Student: The target is a peptidoglycan-binding protein from Yinghuangia: MSARKRFAAIGLSATMLSGVGVALTATDAAAATYACNYTRTTNPYRTYAGHYSGSTHIPTKGSWSKANIEAQCLLKKDGWNPGPIDGIYGDQTLSAVMYMQARYGIGIDGYMGPESWPILRYFA

The starting minibinder is: SAAELRRLRRIERELKETLRRMRDYRRRLAAGRPPPSDAAGRYVAALAARMGTDEMIRRLERMIADTQRKIAALQ

Predicted starting complex, target first:
């Protein structure tokens, strides 16, 4: 296992900003972002980003999940702007899903779900 | 590119159709009429329940305007 790449980036930003006496609390810590570890199967053709492999997750707006990280990665790869890859299903991610749903002729509700997952994985 | 323009025009069409349906749903509510009971009516009612009718309309309007700006930039 190698989470070194992601942790090193987070660690660098935290340590480099601690120069003042503003209590070395995590008040200025950047929000965590995640790498997109893209792979693709060929039977069937599906793209994965290494955070969630299922097809049934339905997010709650504002929630954090590994499935949200996966969606954000796939949306970015397919050319949509999901905002930061932070696992938070915020307004930017919701809008990116709406654009993707519009492009592929699926119901435009702004939420990943069983109809959207296989389509996004195929085209990403 | 031509491919990008085709992608954007499809997005615009789908967003406009969804907006038309949401506005029809809003008119039904204002008139005191029941929502349609068919599959399309259930779909629109579900959208309204998750996001709110007016919020969904505002978001669709903003997305259409943004899409139209992108199309204009490619002319």
């Amino acid at each position: 296992m190698s989470a070194r790449k992601r942790f090193a980036a987070i660690g660098l930003s935290a340590t480099m900003l601690s120069g003042v006496g503003v209590a070395l609390t995590a008040t200025d810590a950047a929000a965590a972002t995640y790498a997109c570890n893209y792979t693709r199967t060929t039977n069937p053709y599906r793209t994965y980003a290494g955070h969630y492999s299922g097809s049934t997750h339905i997010p709650t707006k504002g929630s954090w999940s590994k499935a949200n990280i996966e969606a954000q990665c796939l949306l970015k790869k397919d050319g949509w702007n999901p905002g930061p890859i932070d696992g938070i299903y915020g307004d930017q991610t919701l809008s990116a899903v709406m654009y993707m749903q519009a492009r592929y002729g699926i119901g435009i509700d702004g939420y990943m779900g069983p109809e959207s997952w296989p389509i996004l994985r195929y085209f990403a | 590119s031509a491919a990008e323009l085709r992608r954007l025009r499809r997005i615009e069409r789908e967003l406009k159709e969804t907006l038309r349906r949401m506005r029809d749903y809003r008119r039904r509510l204002a008139a005191g009429r029941p929502p349609p009971s068919d599959a399309a009516g259930r779909y629109v009612a579900a959208l309204a329940a998750r996001m709110g009718t007016d919020e969904m309309i505002r978001r669709l309007e903003r997305m259409i305007a943004d899409t139209q700006r992108k199309i204009a930039a490619l002319q």

All structures and binding effects here are computed, not measured in a laboratory.

What does I11M+M63L do to the binder?

Tutor: I11, in helix 1, packs against the target's W80, Y99 and R103; M63, in helix 3, against its M98 and Y99. The mutant is predicted to weaken binding greatly, and no reliable pose emerges. Both swaps stay hydrophobic, so shape may matter, though either could be responsible.

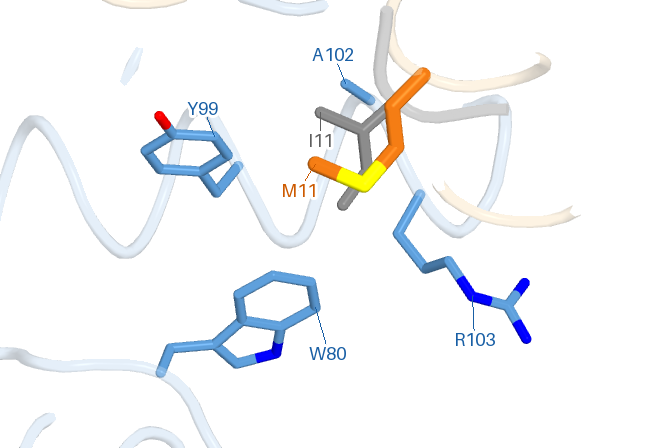
I11M near target W80, Y99, A102 and R103, with the old side chain gray, the new one orange and target residues blue. The close-ups each come from a single predicted structure, whose polar contacts are dashed; some don't hold up in repeat predictions, and the text doesn't count them.

Student: What about E14W+L60Q?

Tutor: E14, in helix 1, rests on target A102, and L60, in helix 3, on target M98. This pair badly underperforms in silico, leaving the pose uncertain. Tryptophan may be too bulky, or glutamine too polar for a methionine neighbor.

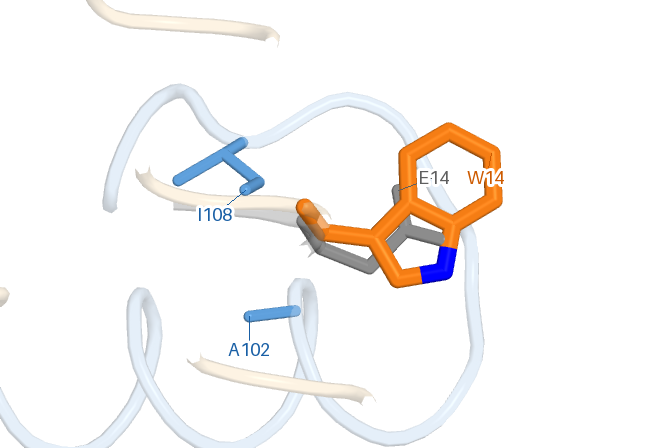
E14W overlaid on the earlier pose, with target A102 and I108.

Student: And T18F+M63V?

Tutor: T18, in helix 1, touches target I108, while M63 lies across target M98 and Y99. Predicted binding weakens sharply, with no dependable placement. Phenylalanine might crowd I108, and valine has less reach and suits helices less well.

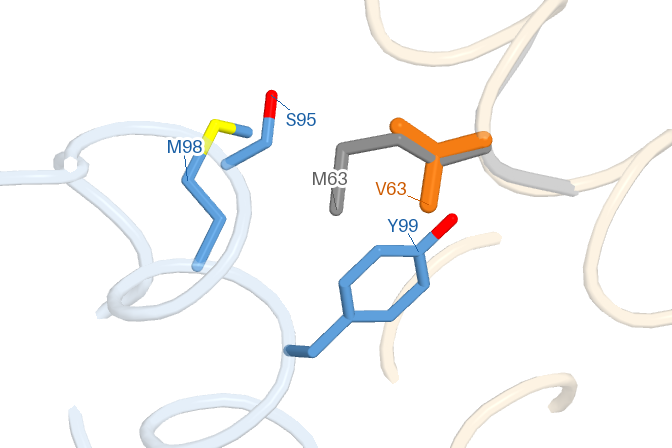
M63V overlaid on the earlier pose, with target S95, M98 and Y99.

Student: How does L47V+R59Y fare?

Tutor: L47, in helix 2, packs against target D109. R59, in helix 3, forms a salt bridge with target D91, hydrogen-bonds to S95 and lies on L94 and M98, near the like-charged K61. The mutant underperforms heavily in silico, without a settled pose. Shortening L47 or replacing arginine with a rigid ring could each disturb packing.

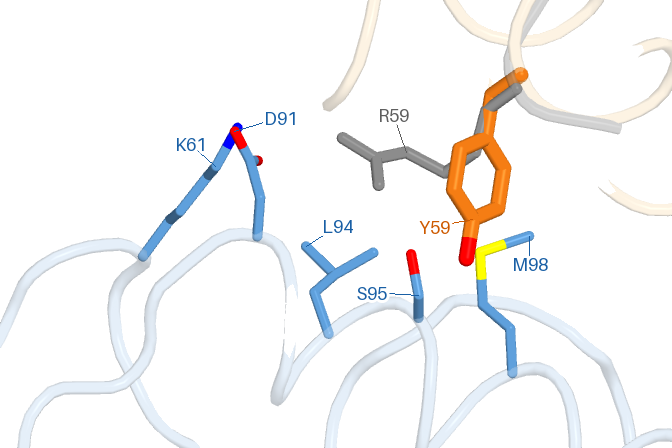
R59Y overlaid on the earlier pose, with target K61, D91, L94, S95 and M98.

Student: What happens with E14D+M63E?

Tutor: E14 contacts target A102, and M63 covers target M98 and Y99. These swaps are predicted to weaken binding severely, and the docking is unclear. Putting a charge against that hydrophobic patch is plausibly costly, though aspartate is also a poor helix former.

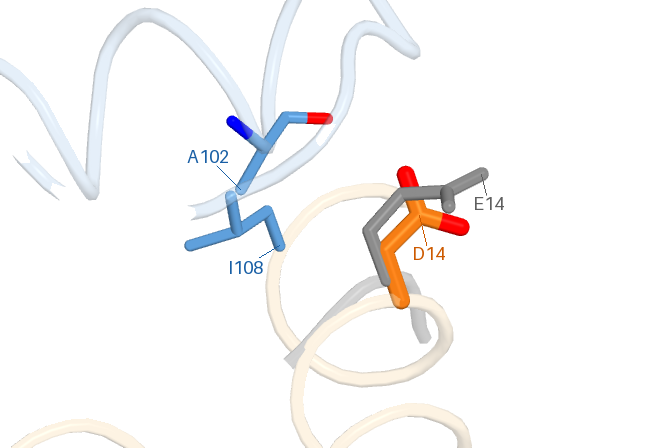
E14D overlaid on the earlier pose, with target A102 and I108.

Student: And D66I+T67V?

Tutor: In helix 3, D66 hydrogen-bonds to target Y99, which T67 only grazes. The mutant falls far behind in silico and has no trustworthy pose. Isoleucine cannot make that bond, but stiff hydrophobic side chains at a probably exposed edge may be the problem instead.

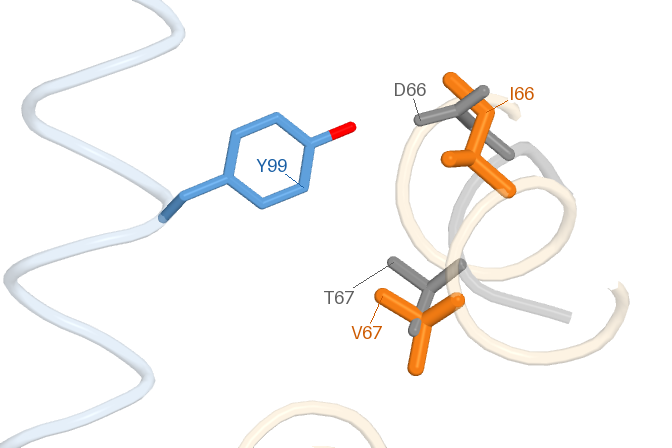
D66I+T67V beside target Y99.

Student: What of Y43I+D66E?

Tutor: Y43, in helix 2, packs on target G107 and hydrogen-bonds to the backbone of I108; D66 bonds to target Y99. The pair underperforms in silico, again without a clear pose. Isoleucine's branching may fit poorly against that loop, or glutamate's extra length may misplace its charge.

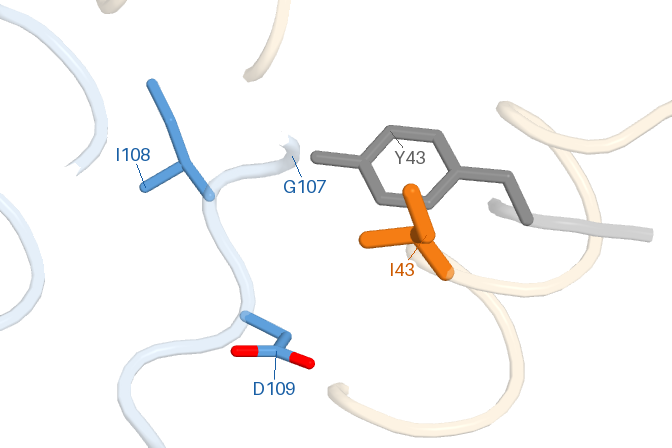
Y43I with target G107, I108 and D109.

Student: What does L60T do alone?

Tutor: L60 packs against target M98. The swap is predicted to weaken binding greatly, leaving no convincing complex. Threonine is shorter and more polar, so this result, like the glutamine mutant, suggests a need for hydrophobic packing here.

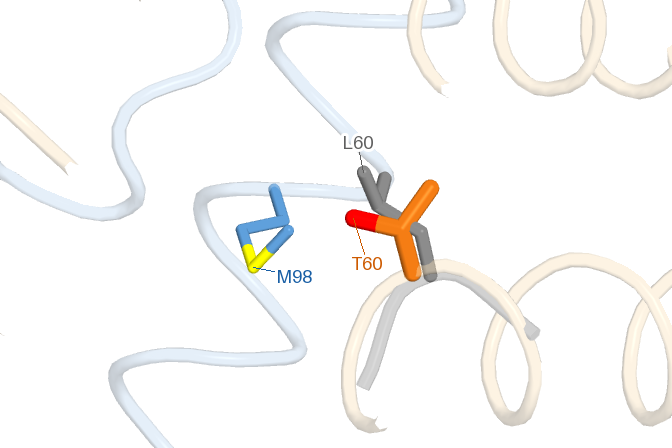
L60T overlaid on the earlier pose, with target M98.

Student: And R59Y by itself?

Tutor: R59 makes polar contacts with target D91 and S95 while lying over L94 and M98. The mutant underperforms by a wide margin in silico, with its pose unresolved. Tyrosine thus does damage without L47V, perhaps because its ring fits poorly where a nonaromatic chain lay.

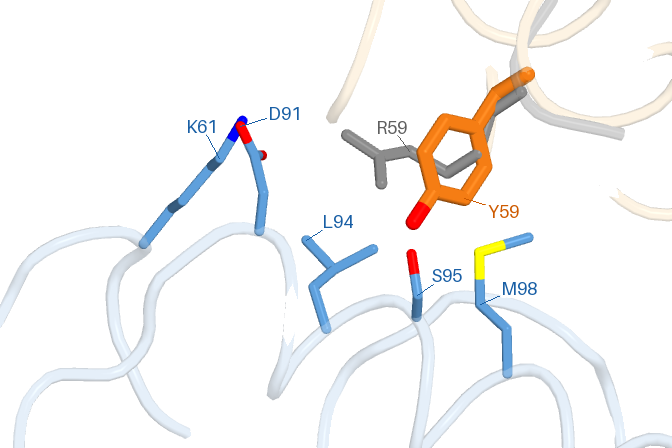
R59Y overlaid on the earlier pose, with target K61, D91, L94, S95 and M98.

Student: How about M51W?

Tutor: M51, in helix 2, touches target L94. This swap is predicted to strengthen binding and becomes the current lead. W51 keeps L94, reaches target K61, Y89, G110 and Y111, and hydrogen-bonds to the backbone of D109. The broad indole probably fills space that methionine leaves open. Elsewhere, binder L15 gains target Y99, Y43 trades its bond to I108 for one to target E115, and D66 loses its bond to Y99.

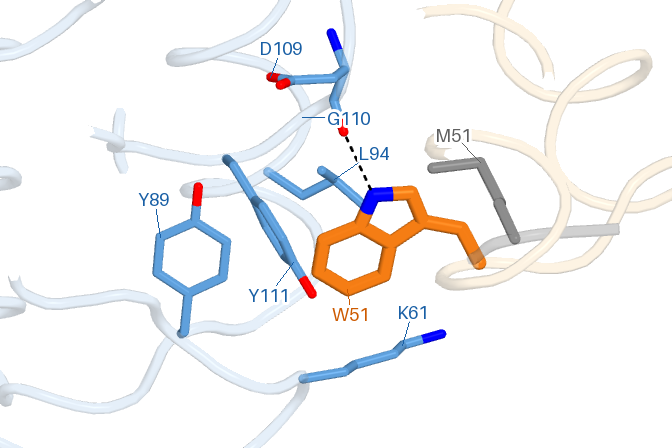
M51W with target K61, Y89, L94, D109, G110 and Y111.

Student: What does E14N+R59L do on that background?

Tutor: E14 sits on target A102; R59 bonds to target D91 and S95 and packs on L94 and M98. The mutant strongly outperforms the current lead in silico and replaces it. N14 adds a hydrogen bond to the backbone of A102. L59 gives up the polar contacts but keeps L94 and M98, so the salt bridge is evidently dispensable. Binder L47 gains M98, while W51 loses its backbone bond. Leucine probably suits this hydrophobic patch, but the credit cannot be divided between the swaps.

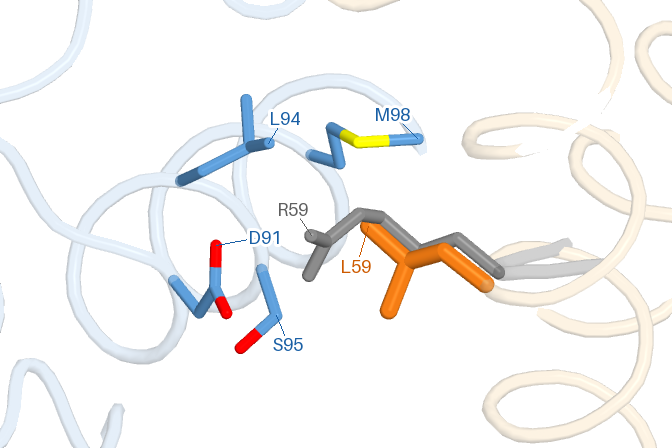
R59L with target D91, L94, S95 and M98.

Student: And M22F?

Tutor: M22, in helix 1, has no steady contact with the target. The swap is predicted to weaken binding greatly. F22 makes no steady contact either, yet binder L47 and L59 both lose target M98, and W51 picks up target G90 and D91. The ring may shift the binder's helices from within.

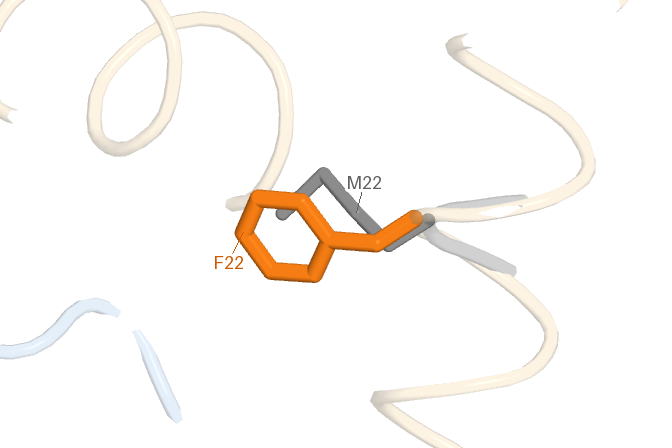
M22F, with no target residue close enough to draw.

Student: What about L15K+R50K?

Tutor: L15, in helix 1, packs on target Y99 and A102; R50, in helix 2, on target Y111. This mutant trails far behind in silico, with no credible pose. Burying lysine at 15 is a likely cost, although losing arginine's flat head group at 50 could also matter.

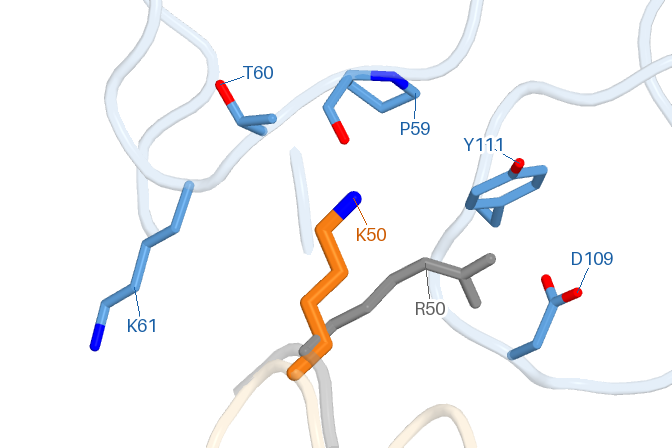
R50K overlaid on the earlier pose, with target P59, T60, K61, D109 and Y111.

Student: And A46S+M63Q?

Tutor: A46, in helix 2, just brushes target D109, while M63 packs on target S95, M98 and Y99. Predicted binding weakens drastically, and the pose is uncertain. Glutamine is about methionine's length but polar, which may suit the patch poorly. Still, every swap at 63 has a partner that could share the blame.

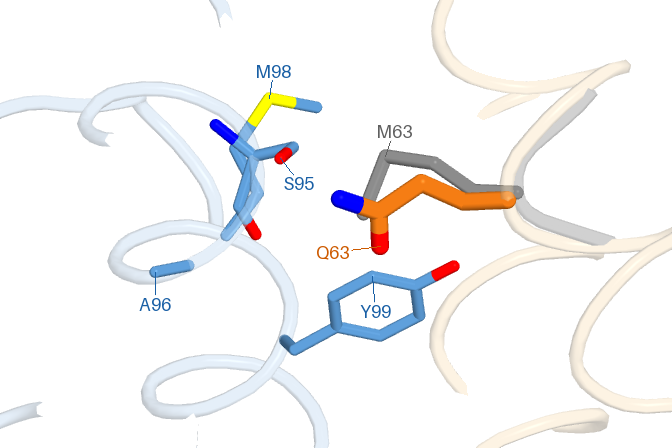
M63Q overlaid on the earlier pose, with target S95, A96, M98 and Y99.

Student: How does R10K+Y43A do?

Tutor: R10, in helix 1, lies near the like-charged target R103. Y43 packs on target G107 and D109 and hydrogen-bonds to E115. The mutant outperforms in silico and is now the current lead. K10 remains near R103, and A43 keeps the packing without the bond. The contacts don't explain the gain, though a small residue may sit against the loop more easily than tyrosine or isoleucine.

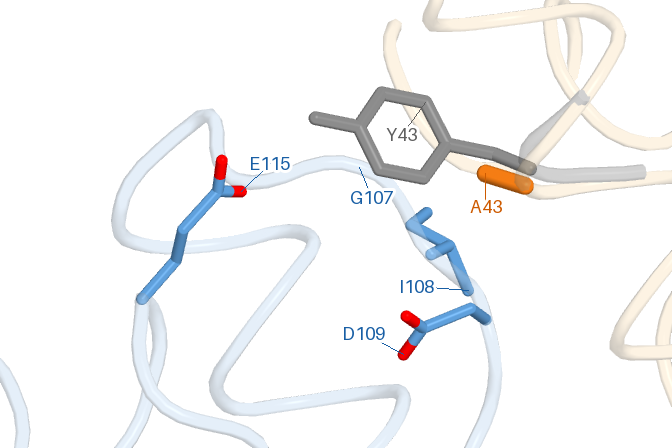
Y43A with target G107, I108, D109 and E115.

Student: What follows from K10Q+R50T?

Tutor: K10 neighbors target R103; R50 packs on target Y111 and hydrogen-bonds to the backbone of P59. The pair is predicted to weaken binding considerably, leaving it far behind the current lead. Q10 only skims the target, and T50 touches K61 in place of arginine's partners. Binder L47 loses target M98, and L59 loses L94. Any relief from charge repulsion is apparently outweighed, perhaps by threonine's short reach.

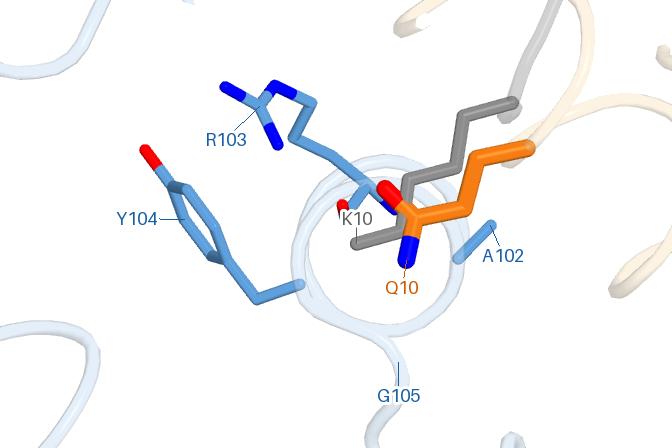
K10Q with target A102, R103, Y104 and G105.

Student: And N14M+W51F?

Tutor: N14 packs on target A102 and bonds to its backbone; W51 contacts target K61, Y89 and L94. The mutant underperforms in silico. M14 keeps the packing but loses the hydrogen bond, and the smaller F51 no longer reaches Y89. Either loss could account for it.

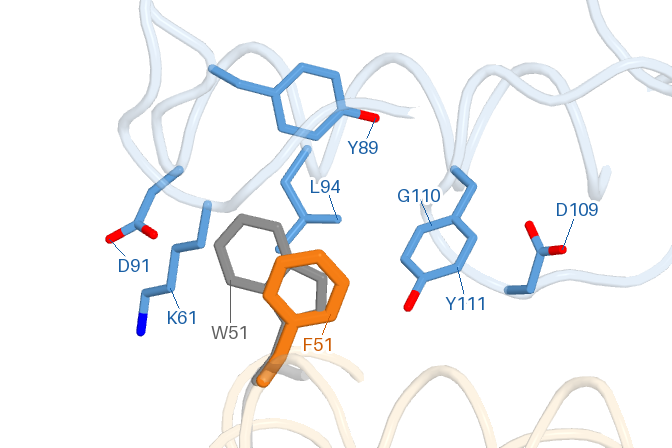
W51F with target K61, Y89, D91, L94, D109, G110 and Y111.

Student: Which design comes out best?

Tutor: The one carrying R10K+E14N+Y43A+W51 in place of M51, together with R59L. It far outperforms the start in silico, and its modelled interface is confident. Its sequence is: SAAELRRLRKIERNLKETLRRMRDYRRRLAAGRPPPSDAAGRAVAALAARWGTDEMIRLLERMIADTQRKIAALQ

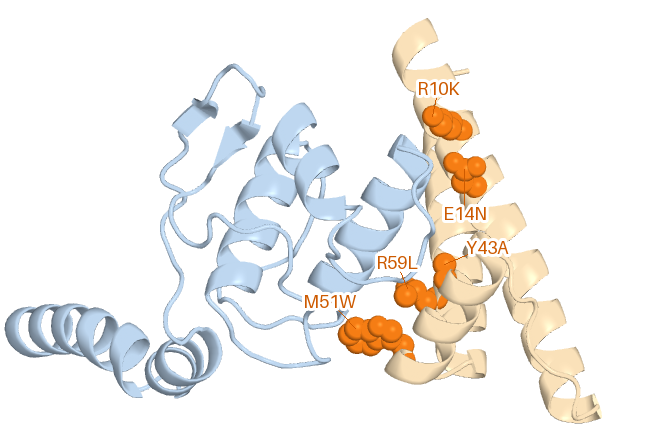
The final complex, with the target pale blue, the binder pale orange and side chains that differ from the start as orange spheres.

Student: So what does this target want from a binder?

Tutor: The predictions favor hydrophobic cover for the target's helical face at L94, M98, Y99 and A102, supplied by binder I11, L15, L47, M56, L59, L60 and M63. They favor tryptophan at 51, reaching target K61, Y89 and L94. Around that center, they lean toward asparagine at 14 for the backbone of A102, arginine at 50 for target P59 and Y111, and alanine at 43 against target G107 and D109, though these preferences come from paired swaps.

They disfavor threonine at 60, tyrosine at 59 and phenylalanine at 22, even though that position lies off the interface. Less certainly, they argue against polar or charged side chains at 15 and 63. Close hydrophobic fit appears to matter more here than keeping every salt bridge or hydrogen bond.